# Shaping a minibinder for a Paenibacillus JAB domain-containing protein

The target, a JAB domain-containing protein from Paenibacillus: MPASHETRQEIWLCASCKKQISEHLTSGLPYETCGVLQGRADMDGLWIDNFIPIRNAAPDPLHHFSLHPEDWTKACLRGDSLIGLFHSHPHSPPLPSSEDLRQLPLFAGMLGVYLIGSPDGDDGEIELNGYRIRQGSDGGYTLQPAVIRHG

The starting design, a helical minibinder of 67 residues: SMAEYEMRILRNVGDVVLFFIESEDKRARGEAVIQEFEKKYAGDHTTDEQLQIIADLMAELVAIANE

Predicted complex (target, then binder):
């Protein structure tokens, strides 16, 4: 079963970001899509106010994602606060897979939030789950489920 | 520092490519390339220079992957 204790910190996702994520996910089907999230973190939560779609550079984009290095580098260097990662599961629930968890250390030191989305019906609707990227006492990284608030 | 942030980006890009390489020999060669880039390009760069460094790294790692 999933987490034994809910966190009080929330992820705030602006309406335009959700729309952009939904459009990016839908337009890329049946391939996995990905992107990065900009915003800020404070005592009250993680605030996502911009989404940058990133090309999926994985050799097998039906089953994997990899952030295109040029797009990723440009996003890192824009001077905006880069706080998170998004990727899609075209054919499975928006829950972390074992491969997602294996890949997590590649990004975890740079990012604080992870969104996973899946198609939900036929009209461009998506199911979107949010996770905080946390470092445990052993130094390993985990995804802690968090509530997404829409603003 | 900015130089440390740039190096983290470079390392991250390299590690992502290596993550998808199945051959242990190719991964070892790719790791050596990343280390050479870290040594050669330590310091601050303009955005255009950083993008070129990343493109050069990608070209070498992809060539190894595709052998």
């Amino acid at each position: 079963m999933p987490a034994s204790h809910e966190t009080r910190q929330e992820i705030w996702l602006c309406a335009s970001c959700k729309k952009q994520i939904s459009e990016h996910l839908t337009s890329g089907l049946p391939y996995e899509t990905c992107g990065v999230l900009q915003g800020r973190a404070d005592m009250d939560g993680l605030w996502i106010d911009n989404f940058i779609p990133i090309r999926n550079a994985a050799p097998d984009p039906l089953h994997h994602f990899s952030l295109h290095p040029e797009d990723w580098t440009k996003a890192c260097l824009r001077g905006d606060s880069l706080i998170g990662l998004f990727h899609s599961h075209p054919h499975s629930p928006p829950l972390p897979s074992s491969e997602d968890l294996r890949q997590l250390p590649l990004f975890a030191g740079m990012l604080g939030v992870y969104l996973i989305g899946s198609p939900d019906g036929d009209d461009g609707e998506i199911e979107l789950n949010g996770y905080r990227i946390r470092q445990g006492s052993d130094g390993g990284y985990t995804l802690q489920p968090a509530v997404i608030r829409h603003g | 520092s900015m130089a440390e942030y740039e190096m983290r980006i470079l390392r991250n890009v390299g590690d992502v490519v290596l993550f998808f390489i199945e051959s242990e020999d190719k991964r070892a060669r790719g790791e050596a390339v990343i280390q050479e880039f870290e040594k050669k390009y330590a310091g601050d760069h303009t955005t255009d220079e950083q993008l070129q460094i990343i493109a050069d790294l990608m070209a070498e790692l992809v060539a190894i992957a595709n052998e």

The site includes two helical stretches of the target, P69 to L77 and E99 to M110, and the loop around S66. Binder helix 1 reaches both stretches, while helix 3 lies along the first. All structures and binding effects described here come from computation rather than experiment.

## The target helix around P69 and its neighbors

The first mutant combines Y5N, V13F and I54S and is predicted to bind worse than the start. Originally, binder Y5 hydrogen-bonds to the backbone of target C76, while V13 and I54 rest on target P69 and T73, respectively. The mutant cannot be placed reliably, so crowding at position 13 and lost nonpolar contact at 5 and 54 are only possible causes.

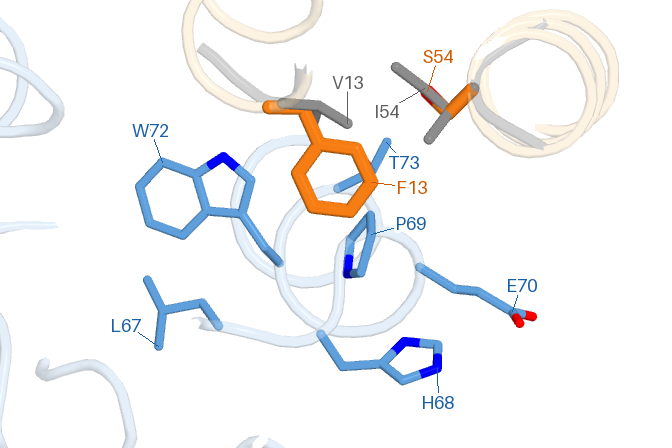
V13F and I54S are laid onto the earlier pose near target P69 and T73, with old side chains gray, new ones orange and target residues blue. Throughout, dashed lines are the polar contacts of just the one model drawn; the discussion ignores those that don't recur across predictions.

With F20M, predicted binding is about the same. Binder F20 lies against target S66, which methionine only grazes, suggesting that this contact contributes little. The starting design stays.

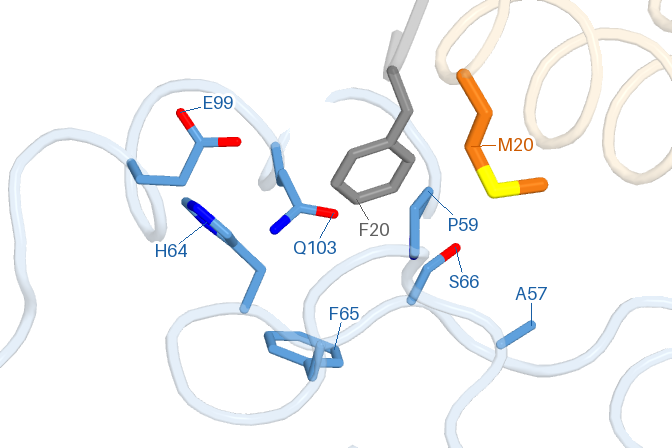
F20M is shown near target P59, H64 and S66.

The M58Y mutant is expected to be a much stronger binder and becomes the best design so far. Both side chains sit against target P69, but an aromatic ring offers proline a broad, flat face, which may explain the gain. Binder N12 loses its contact with target M110 along the way.

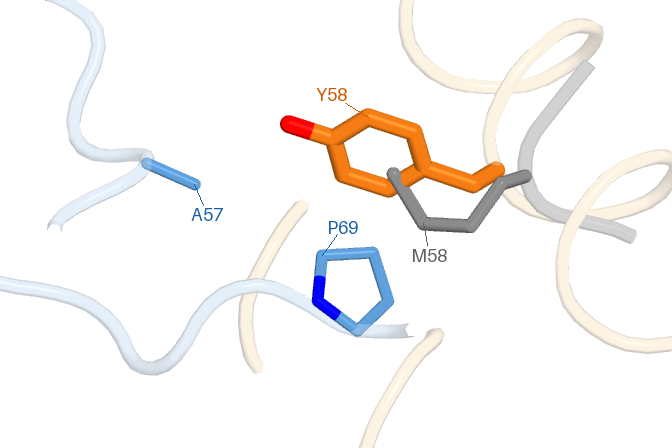
M58Y is shown with target A57 and P69.

Adding F19I, F20I and I54Y gives a mutant predicted to bind far worse, and it is dropped. Binder F19 had spanned target E99, R102, Q103 and L106, whereas I19 finds no lasting partner. The binder sits differently: position 20 leaves target P59, H64 and S66 to graze L77, and Y54 keeps target P69 but loses T73. The phenylalanines may help set the orientation, though no mutation is isolated here.

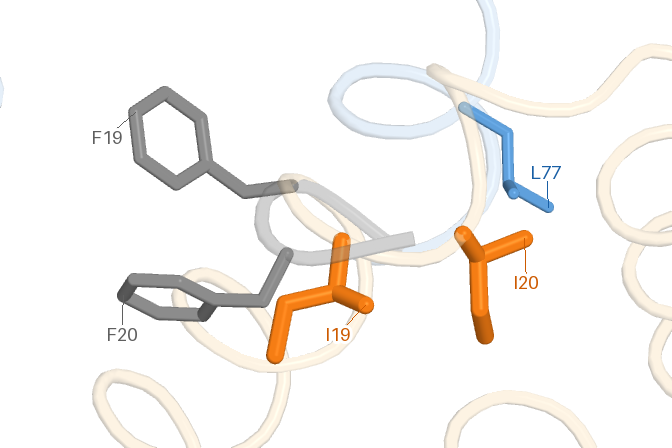
F20I and F19I are shown with target L77, the old binder laid onto the new pose.

The combination M2L, T47F and L51F is expected to be a much weaker binder and is set aside. Position 2 stays off the interface, F47 settles against target L77 and R78, and F51 adds target E70 to T73 and K74. However, binder I9, V13 and F20 lose target T73, P69 and H64, respectively. Extra bulk on helix 3 may pry helix 1 from its seat.

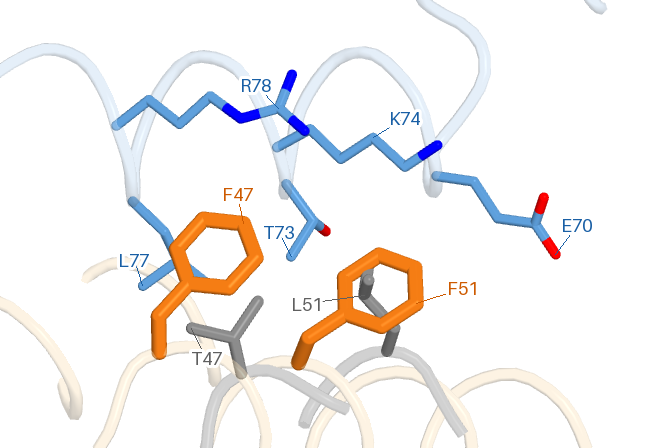
L51F and T47F are shown along target E70, T73, K74, L77 and R78.

## The edges at target P59 and L77

On its own, A65R is predicted to bind worse and is not kept. Alanine has no stable contact, while arginine reaches target P59. That added contact does not explain the decline.

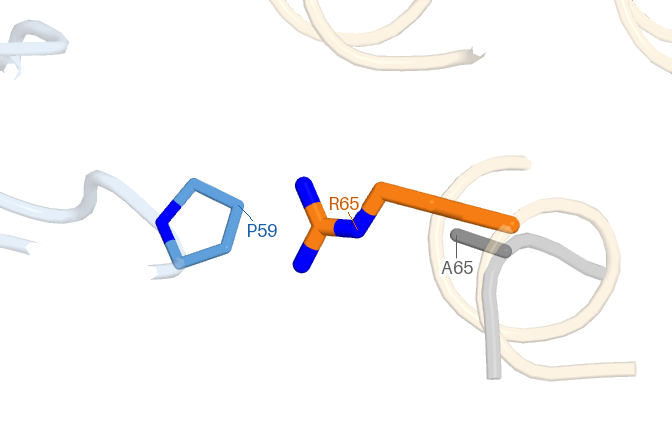
A65R is shown beside target P59.

A mutant carrying Y5L, Q50I and A65R is predicted to bind better, and all three mutations are carried forward. L5 gives up tyrosine's hydrogen bond to the target C76 backbone and its packing against C76 and M110, merely brushing C76 and L77. I50 touches target L77 more lightly than glutamine did, and R65 again meets target P59. Since A65R alone is unfavorable, the gain probably depends on Y5L, Q50I or both, although their lighter contacts do not show why.

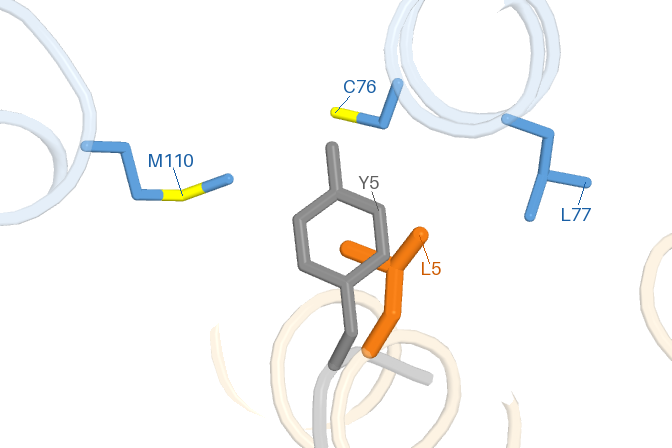
Y5L is shown near target C76, L77 and M110.

I50L leaves predicted binding essentially unchanged, so I50 remains. Leucine lies against target T73 and L77, where isoleucine only skims L77. Closer packing here apparently adds little.

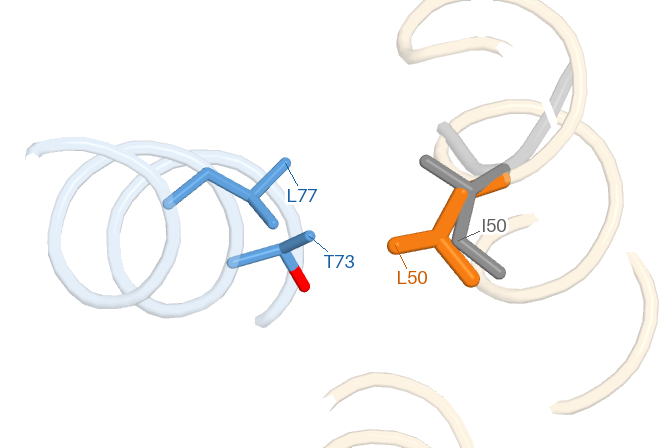
I50L is shown with target T73 and L77.

## The central face and the target loop

Together, L5G, I9R and V16L are expected to make a much weaker binder, and they are discarded. In the best design so far, I9 nestles among target T73, C76 and L77, and V16 meets target L106 and F107. No dependable arrangement emerges for the mutant. Arginine may bring charge into a largely nonpolar patch, and glycine may loosen helix 1, but the effects cannot be separated.

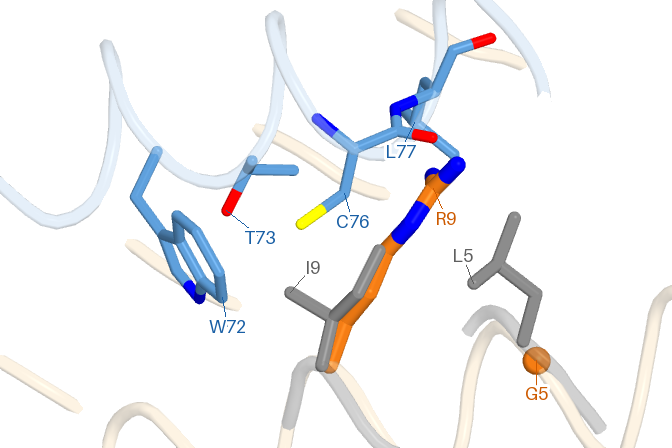
I9R and L5G are laid onto the earlier pose near target W72, T73, C76 and L77.

The N12F mutant is predicted to bind about as well as the best design so far, which keeps N12. Asparagine hydrogen-bonds to target W72 and the backbone of L106. Phenylalanine instead packs among target L67, W72, L106 and F107, so nonpolar contact seems to compensate for the lost bonds.

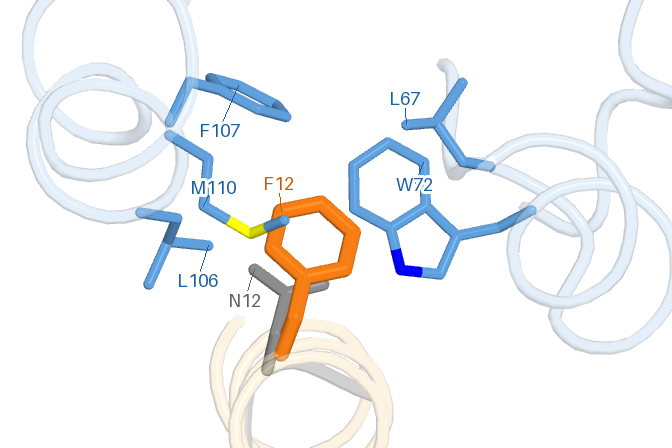
N12F is shown among target L67, W72, L106 and F107.

With M2F, F20L and I54V, the design is predicted to bind worse, and none is retained. F2 and V54 firm up light contacts with target L77 and P69, respectively. L20 keeps target H64 but trades P59 and S66 for A58. A poorer fit to the loop is possible, though the earlier tolerance of methionine cautions against blaming the lost ring alone.

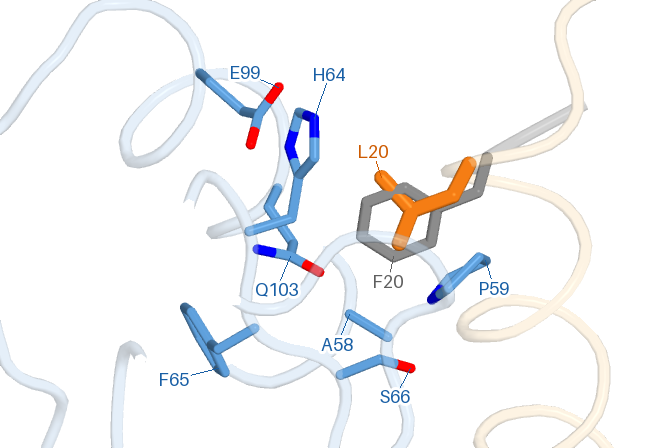
F20L is shown near target A58, P59, H64 and S66.

The mutant with F20G, L51F and Y58K is predicted to bind far worse and is left behind. It removes the rings that meet the target loop and P69, and enlarges the side chain facing target T73 and K74. Any of these could matter, and its placement is too uncertain to assign new contacts.

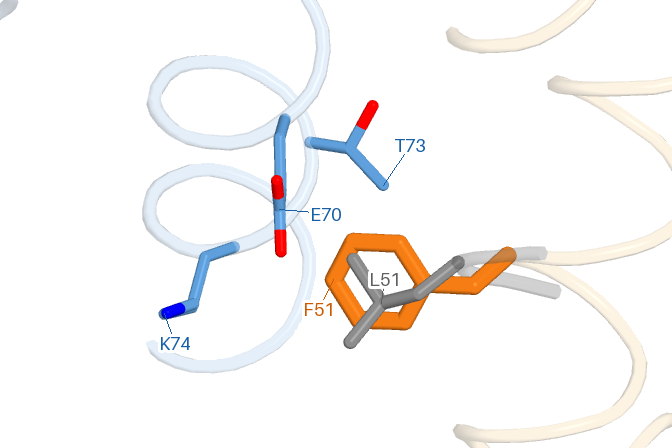
L51F is shown with target E70, T73 and K74.

V16Q is expected to yield a stronger binder and joins the best design so far. Valine offers only nonpolar contact with target L106 and F107. The longer glutamine keeps F107, lies against target L67, and hydrogen-bonds to target S66 and the L67 backbone. Pairing its amide with these polar loop groups probably accounts for the gain. Meanwhile, binder I54 settles onto target T73, and binder F20 leaves target S66.

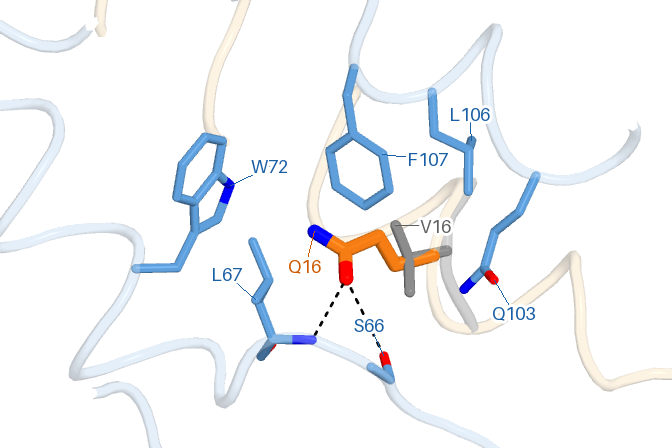
V16Q is shown among target S66, L67, L106 and F107.

At the same position, Q16Y is predicted to bind worse, so glutamine stays. Tyrosine touches target S66, L67, Q103, L106 and F107 and hydrogen-bonds to Q103. However, the hydrogen bonds to the loop disappear, and binder I54 loses target T73. Matching the loop's polar groups appears more valuable than covering a wider surface.

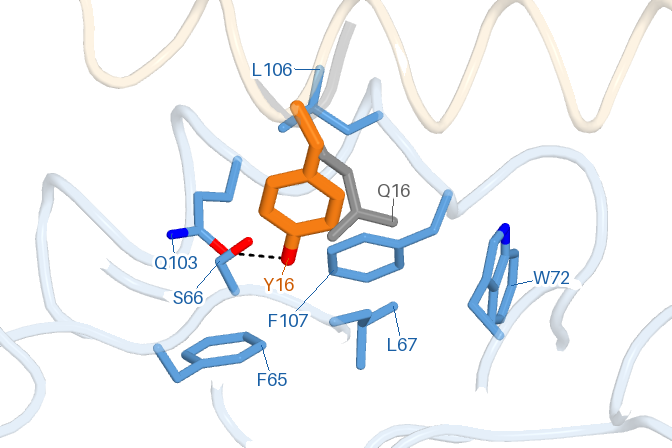
Q16Y is shown among target S66, L67, Q103 and F107.

## The rim and the binder's outer surface

R65K makes little difference to predicted binding, and R65 is kept. Lysine preserves the charge but only grazes target P59, while binder F20 regains target S66. Arginine's closer contact seems dispensable.

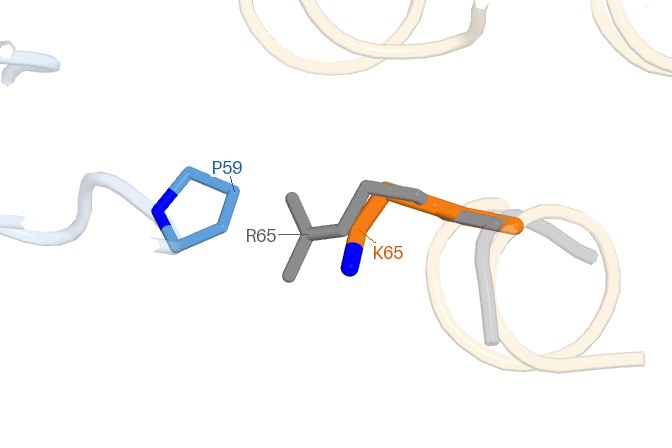
R65K is shown beside target P59.

The combination I21F, Q35E and V62I is expected to bind about equally well and is not adopted. These positions lie in a binder loop, helix 2 and helix 3, and none holds a target contact before or after. Binder I54 loses target T73 without evident cost.

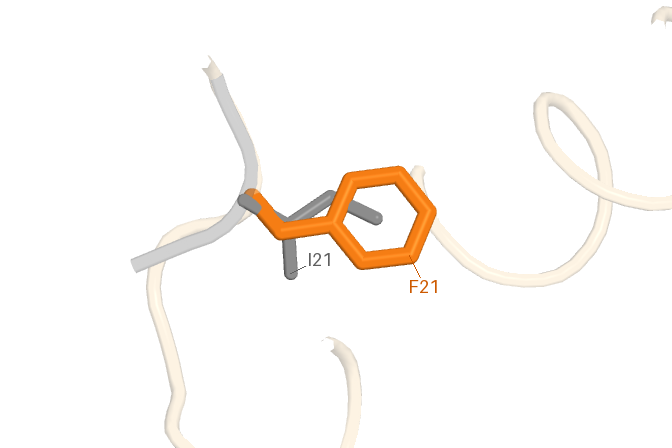
I21F is shown with no target residue close enough to be drawn.

## The whole interface

The best design overall carries Y5L, V16Q, Q50I, M58Y and A65R and is predicted to bind far better than the start, with a confidently modelled interface.

Its sequence: SMAELEMRILRNVGDQVLFFIESEDKRARGEAVIQEFEKKYAGDHTTDEILQIIADLYAELVAIRNE

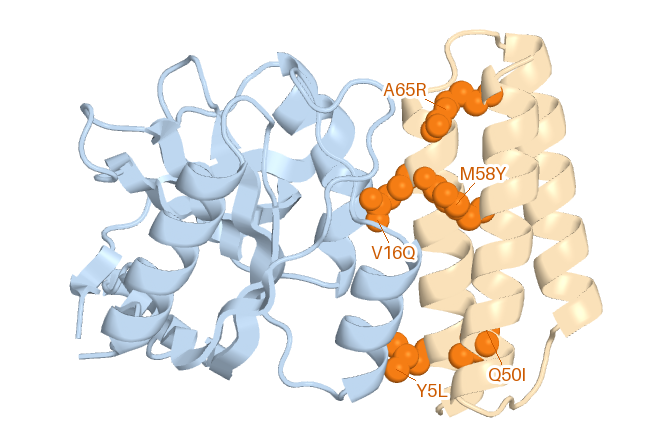
The final complex is shown with the target pale blue, the binder pale orange and side chains that differ from the start as orange spheres.

The predictions most clearly favor tyrosine at binder position 58, against target P69, and glutamine at 16, hydrogen-bonded to target S66 and the L67 backbone. Each is supported by a single mutation. Position 12, beside target W72, accepts either a hydrogen-bonding amide or an aromatic ring.

Other preferences rest largely on modelled contacts and combined mutations, so they are less certain. Aliphatic binder residues I9, V13, L51 and I54 cover the target helix from P69 to L77. Binder F19 spans target E99 to L106, R8 hydrogen-bonds to the target G109 backbone, and position 20 presents a sizable nonpolar side chain to the target loop.

The predictions disfavor combinations that add bulk at binder positions 47 and 51, put charge at 9 or 58, or strip the rings from both 19 and 20. They favor side chains matched to the local shape and chemistry over those that simply touch more of the target.